Mutational analysis of a nanobody designed against a bacterial Fe(2+)-trafficking protein

The target, a bacterial Fe(2+)-trafficking protein, has the sequence: MSFTCKRCGQNEGQFEKTPYPGPYGSTILENTCQSCWNEWFDASLIMLNEYRMNLLDPRHAELYDRQMLAFLGLSESEEDDPNLILKPPENPPH

The starting binder, a nanobody (VHH), has the sequence: QLQLVESGGGLVQAGGSMRLSCAASGSDDSPYSGWHRQAPGKQRELVAAISDRNTYYDDSVKGRFTISRDNTKNTVYLQMNSLKVEDTAVYYCARGNFGPGYADYWGQGTQVTVSS

Here is the predicted structure of the unmutated complex.
């Protein structure tokens, strides 16, 4: 099978085992290179801090997954656009 | 094959401090290092994580816990200050990815018990 990263277009760096077990695990394995995953992981720590996310909360876990898919180029609609995410809990705008 | 060995746990009085260490042996090019904990009857939860450029802390430990990494020793640390009884748990280091209850590699766990 040929591999092409959906985010960067590279044909190299496919994972041998999904870096993210769960319902999106095979999608990430098939479509995301290691360097794009590392970029997502680094960005995700900022997001968790900024939005005070608790991944044991199903609403926050869902938001995390939607941001992940959008970041990695694995979502196709404006409803999954990063600019259309749910409002963060009670953070001041600045 | 990566092996993770936690150390530094034990019994401590509330208000005290403790430093956990997680030494890795074997090949490790994972961008993620983290600490999780599990209290009796509770789900394992992410406590702190460190990447190349960023850190994350659960709200319950912000300002009290500090994650750090020494790449020359392939070791990750968790400095825990101002400990509370509710911090009592088995602490697991993890490498690979993070999320509720998973990583590629887990340590055996080290017990931290905070007495009042």
């Amino acid at each position: 099978m040929s591999f092409t990263c959906k985010r960067c277009g590279q044909n190299e760096g496919q994972f041998e085992k999904t870096p993210y077990p769960g319902p999106y695990g095979s999608t990430i394995l098939e479509n995301t290179c290691q360097s794009c995953w590392n970029e997502w992981f680094d960005a995700s720590l900022i997001m968790l801090n900024e939005y005070r996310m608790n991944l044991l909360d199903p609403r926050h876990a869902e938001l995390y997954d939607r941001q992940m898919l959008a970041f990695l180029g694995l979502s196709e609609s404006e409803e999954d656009d990063p600019n259309l995410i749910l409002k963060p809990p009670e953070n001041p705008p600045h | 094959q990566l092996q993770l060995v936690e150390s530094g746990g034990g019994l401590v009085q509330a208000g005290g401090s403790m430093r956990l260490s997680c030494a890795a042996s074997g090949s490790d090019d994972s961008p993620y290092s983290g600490w999780h904990r599990q209290a009796p009857g509770k789900q394992r939860e992410l406590v702190a994580a460190i990447s190349d450029r960023n850190t994350y802390y659960d709200d319950s430990v912000k300002g009290r816990f500090t994650i750090s990494r020494d790449n020359t020793k392939n070791t990750v640390y968790l400095q825990m200050n101002s400990l509370k009884v509710e911090d009592t748990a088995v602490y697991y280091c993890a490498r690979g990815n993070f999320g509720p209850g998973y990583a590629d590699y887990w340590g055996q766990g080290t017990q931290v018990t905070v007495s009042s």

The site is mostly helical. Between target residues Trp37 and Asn49, it runs from polar Asn38 and acidic Glu39 and Asp42, beside Phe41, to hydrophobic Leu45, Ile46 and Leu48. Target loops add Lys17, Pro19, Tyr20, Arg52, Met53 and Leu56. Numbering is sequential along each chain and follows no antibody scheme.

Nothing here is measured: both the structures and the outcomes come from a predictive model. Each round makes one binder mutation in the best design so far, the incumbent, beginning with a starting design that the model cannot place reliably on the target.

1. S51F puts an aromatic ring in place of a small CDR2 serine whose contacts are unknown. By the model, the variant is less likely to bind, and Ser51 stays. Its placement is also uncertain, so no contact explains the result.

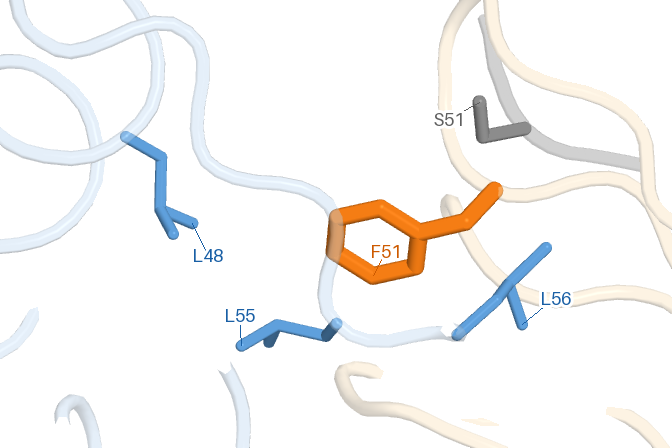
S51F with the old binder laid onto the new pose, showing the old side chain in gray, the new in orange, and target Leu48, Leu55 and Leu56 in blue. The close-ups each come from a single predicted structure, whose polar contacts are dashed; only those that persist from model to model count as bonds in the text.

2. D52R reverses the charge of Asp52 in CDR2, which likewise has no assignable contacts. The model rates binding more likely, and this variant becomes the incumbent. It now has a defined pose, with Arg52 resting against target Asn38 and its backbone hydrogen-bonded to target Asp42. Removing a negative charge near that aspartate plausibly relieves repulsion.

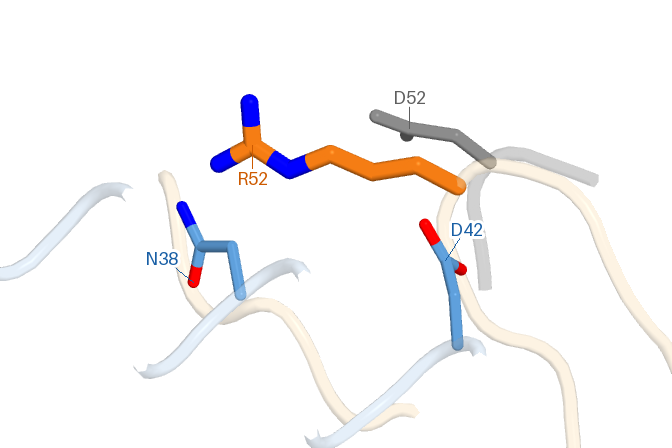
D52R beside target Asn38 and Asp42.

3. N97I replaces a CDR3 asparagine that touches target Pro19 and hydrogen-bonds through its own backbone to target Trp37. Predicted binding becomes far less likely, so Asn97 remains. The variant has no dependable pose; perhaps a branched, nonpolar side chain disturbs a loop shape that asparagine supports.

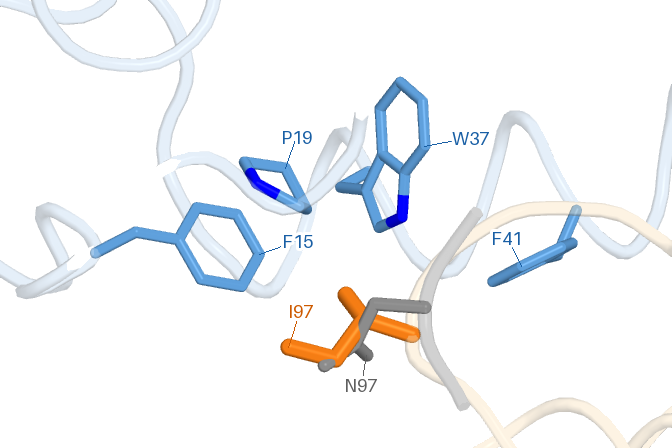
N97I laid onto the earlier design's pose, with target Phe15, Pro19, Trp37 and Phe41.

4. N97L tries leucine at the same position, next to target Pro19 and Trp37. This variant is less likely to bind, by the model, and is dropped. Its placement is unresolved. Since leucine resembles asparagine in shape, the polar amide may be what matters.

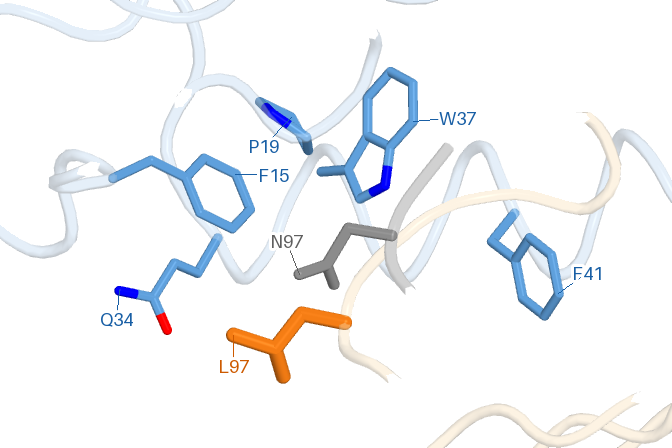
N97L with target Phe15, Pro19, Gln34, Trp37 and Phe41.

5. N54L alters a CDR2 asparagine that hydrogen-bonds to the backbone of target Asp42 and lies against target Leu45 and Ile46. The model finds binding far less likely, and the incumbent stands. No reliable pose emerges. Leucine's side chain cannot form that hydrogen bond, a loss that hydrophobic neighbours apparently do not offset.

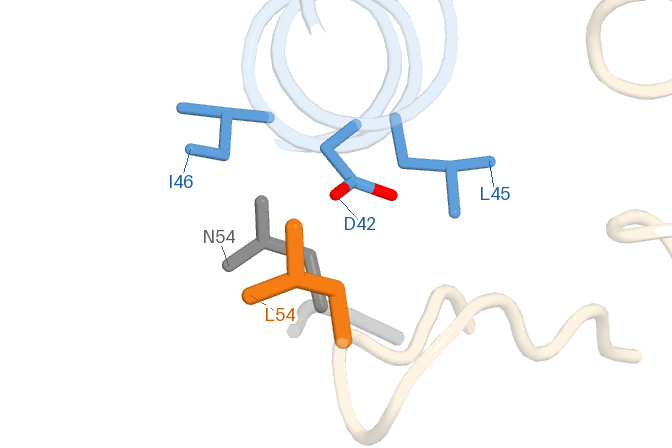
N54L with target Asp42, Leu45 and Ile46.

6. Y56V shortens a CDR2 tyrosine that contacts target Leu48 and Asn49. Binding is predicted to be less likely, so Tyr56 is kept. The model cannot settle on a placement, but valine may be too short to reach this part of the helix.

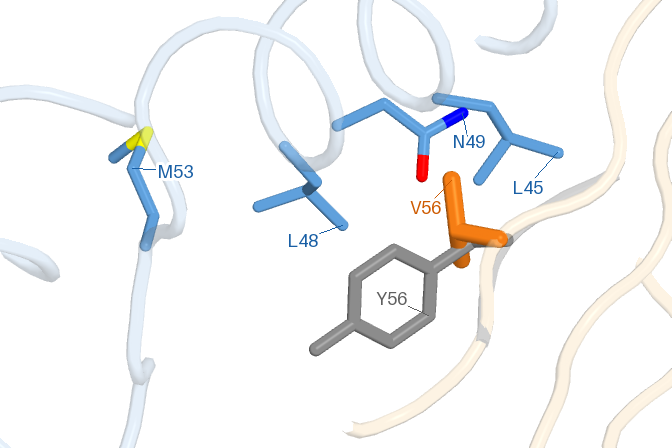
Y56V laid onto the earlier design's pose, with target Leu45, Leu48, Asn49 and Met53.

7. N54Y brings a ring to the position where Asn54 meets target Asp42, Leu45 and Ile46. The variant is set aside as less likely to bind in the model. Its pose is uncertain, though tyrosine's distant hydroxyl probably cannot reproduce the short amide's bond to the target backbone.

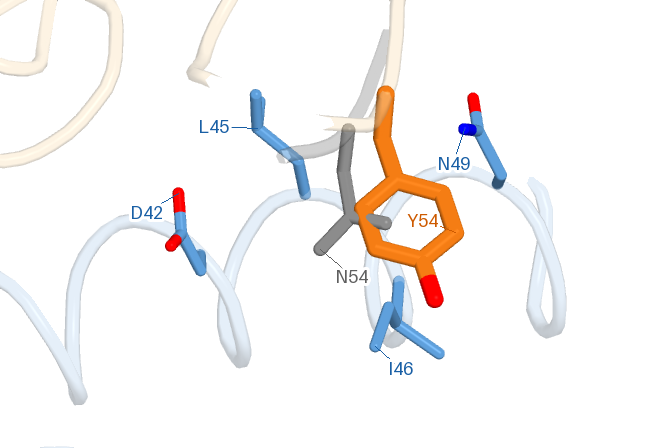
N54Y with target Asp42, Leu45, Ile46 and Asn49.

8. N97Y enlarges the CDR3 residue that contacts target Pro19 and Trp37. By the model, binding is less likely than for the incumbent, which is retained. Again there is no trustworthy pose. Isoleucine, leucine and tyrosine together suggest a preference for a compact polar residue, although the contacts do not reveal why.

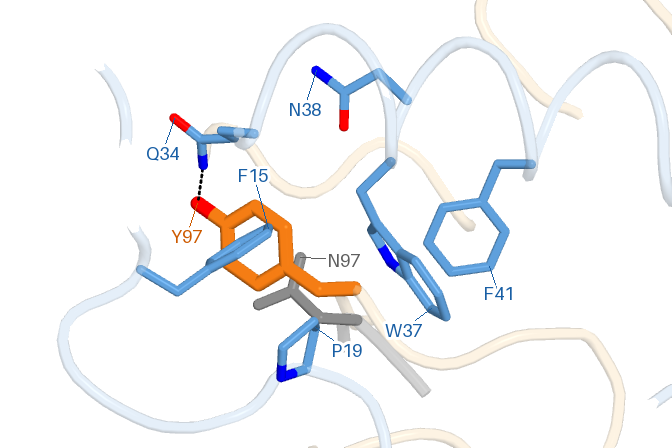
N97Y among target residues including Pro19, Trp37, Asn38 and Phe41.

9. Y56W exchanges the tyrosine lying against target Leu48 and Asn49 for tryptophan. The model judges the variant less likely to bind, and it is discarded. Its contacts cannot be assigned, but the double ring may be too bulky here.

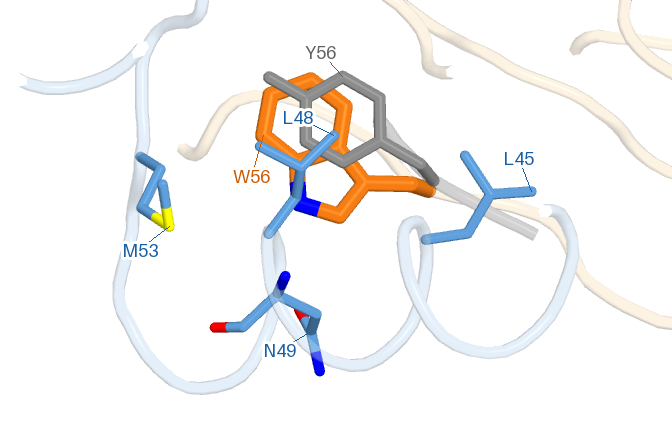
Y56W with target Leu45, Leu48, Asn49 and Met53.

10. Y32N substitutes a small amide for a CDR1 tyrosine that leans on target Phe41. The variant is far more likely to bind, by the model, making Y32N/D52R the incumbent. Asn32 keeps the Phe41 contact and adds a hydrogen bond to target Asn38. An amide can both donate and accept hydrogen bonds, which probably suits this polar spot.

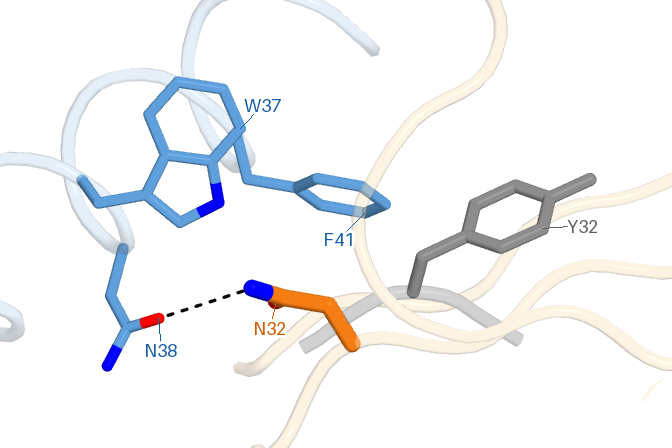
Y32N with target Trp37, Asn38 and Phe41.

11. P31S changes the adjacent CDR1 proline, which touches target Asn38. The predicted likelihood of binding falls, and Pro31 stays. Ser31 makes no consistent contact with the target. Proline's ring may supply both a packing surface and the rigidity to position binder Asn32.

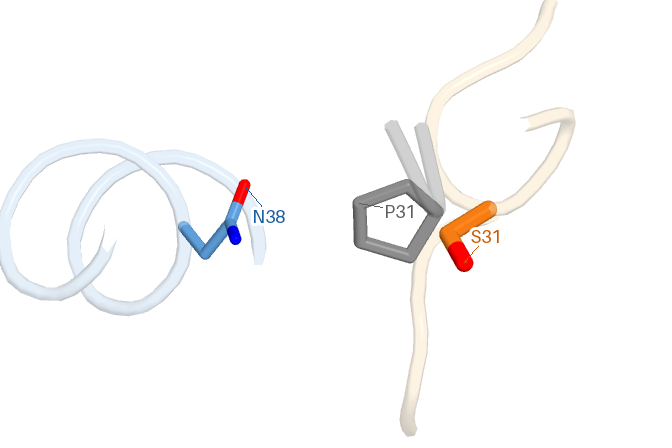
P31S beside target Asn38.

12. N32S shortens the asparagine that hydrogen-bonds to target Asn38 and contacts target Phe41. The model rates this variant far less likely to bind, so it is not carried forward. Ser32 still touches Phe41, and binder Ser51 gains contact with target Leu45, but the hydrogen bond disappears. Serine, though polar, is probably too short to make it.

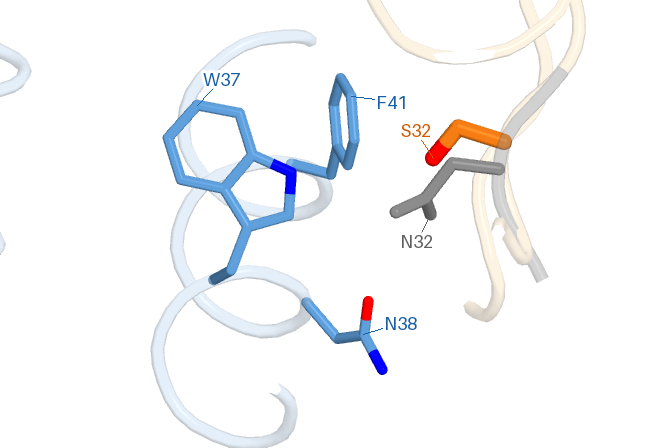
N32S with target Trp37, Asn38 and Phe41.

13. R52K swaps one positive residue for another. In the incumbent, Arg52 contacts target Asn38 and Asp42, forming a salt bridge and a backbone hydrogen bond with the latter. Binding is about equally likely by the model, and Arg52 remains. Lys52 only grazes Asp42, so the salt bridge appears dispensable. The benefit of D52R may come mainly from the change in charge.

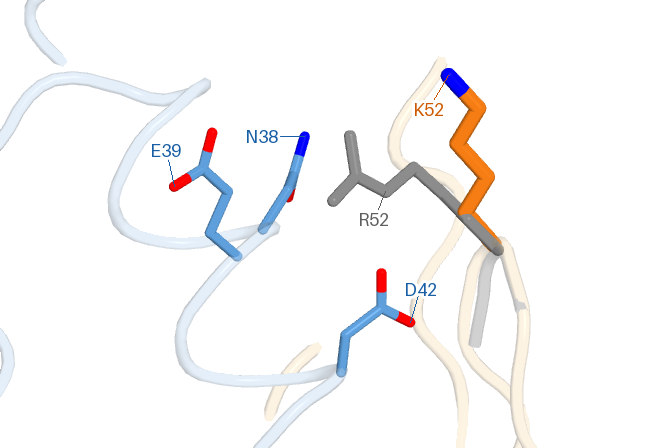
R52K with target Asn38, Glu39 and Asp42.

14. Y56L places an aliphatic side chain where Tyr56 now lies against target Leu45 and Leu48. The modelled likelihood of binding hardly moves, and the incumbent holds. Leu56 touches both leucines and target Asn49, which gains a hydrogen bond with binder Lys62 and loses one with the backbone of binder Thr55. Leucine seems to cover the patch as well as tyrosine, so fit may matter more than aromaticity, although valine and tryptophan were tested before Y32N.

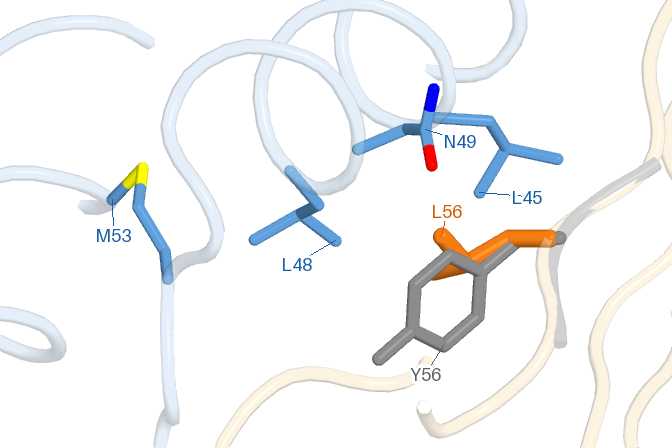
Y56L with target Leu45, Leu48, Asn49 and Met53.

15. N32I puts a hydrophobic residue in place of the amide that engages target Asn38 and Phe41. The variant is predicted to be less likely to bind, leaving Asn32 in place. Ile32 contacts target Phe41 and Leu45, which also gain contacts with binder Pro31 and Ser51, respectively. The added packing apparently cannot replace the hydrogen bond to Asn38.

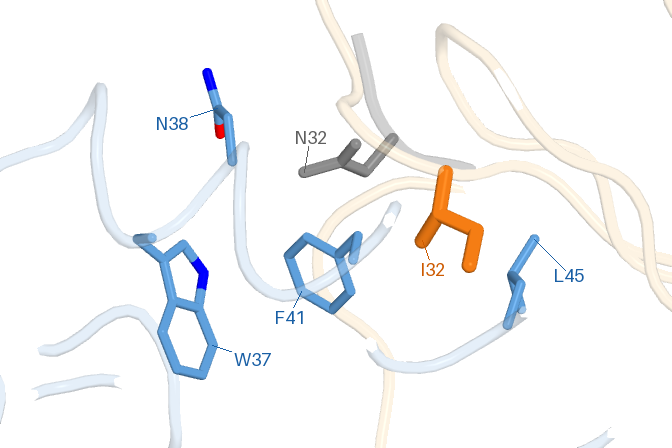
N32I with target Trp37, Asn38, Phe41 and Leu45.

16. Y105F removes the hydroxyl from a CDR3 tyrosine that touches target Lys17. By the model, the variant is about as likely to bind, and Tyr105 is kept. Phe105 has no persistent target contact, while binder Phe98 gains a backbone-to-backbone hydrogen bond with target Pro19. The Lys17 contact may contribute little, or the new bond may offset its loss.

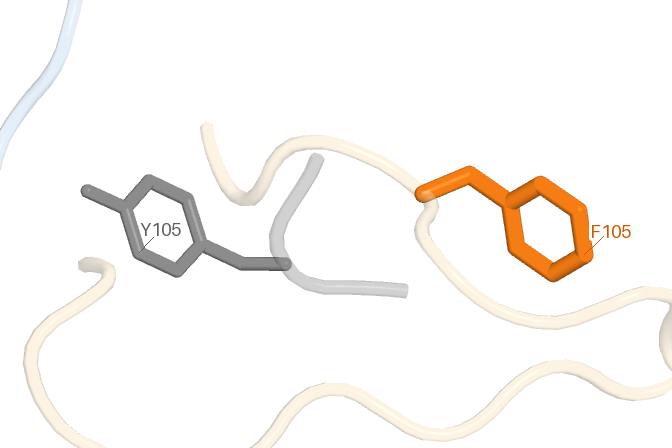
Y105F with the old binder laid onto the new pose and no target residue near enough to draw.

The best design overall is Y32N/D52R, with the sequence: QLQLVESGGGLVQAGGSMRLSCAASGSDDSPNSGWHRQAPGKQRELVAAISRRNTYYDDSVKGRFTISRDNTKNTVYLQMNSLKVEDTAVYYCARGNFGPGYADYWGQGTQVTVSS

By the model, it is far more likely to bind than the starting design, and its interface is predicted with moderate confidence.

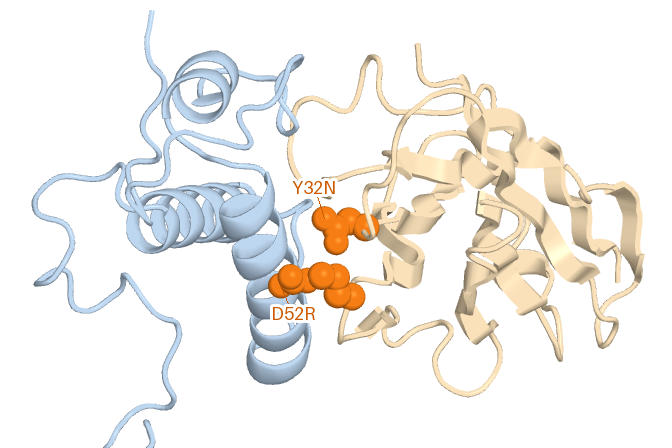
The final complex, with the target in pale blue, the binder in pale orange and the Y32N/D52R side chains as orange spheres.

The predictions favor a binder whose CDR1 and CDR2 meet the target helix with well-placed polar groups at Asn38 and Asp42 and hydrophobic packing at Leu45 and Leu48. On the binder, they favor asparagine at 32 to hydrogen-bond with target Asn38, proline beside it at 31, and asparagine at 54 to reach the backbone of target Asp42. Binder position 52 accepts arginine or lysine, and 56 accepts tyrosine or leucine. Asparagine is preferred at 97, and serine over phenylalanine at 51, though that comparison comes only from the starting design. Position 105 tolerates losing its hydroxyl.

The predictions disfavor aspartate at binder position 52, valine or tryptophan at 56, serine at 31 or 32, and the hydrophobic or aromatic replacements tried at 32, 54 and 97, even where hydrophobic target residues lie close by.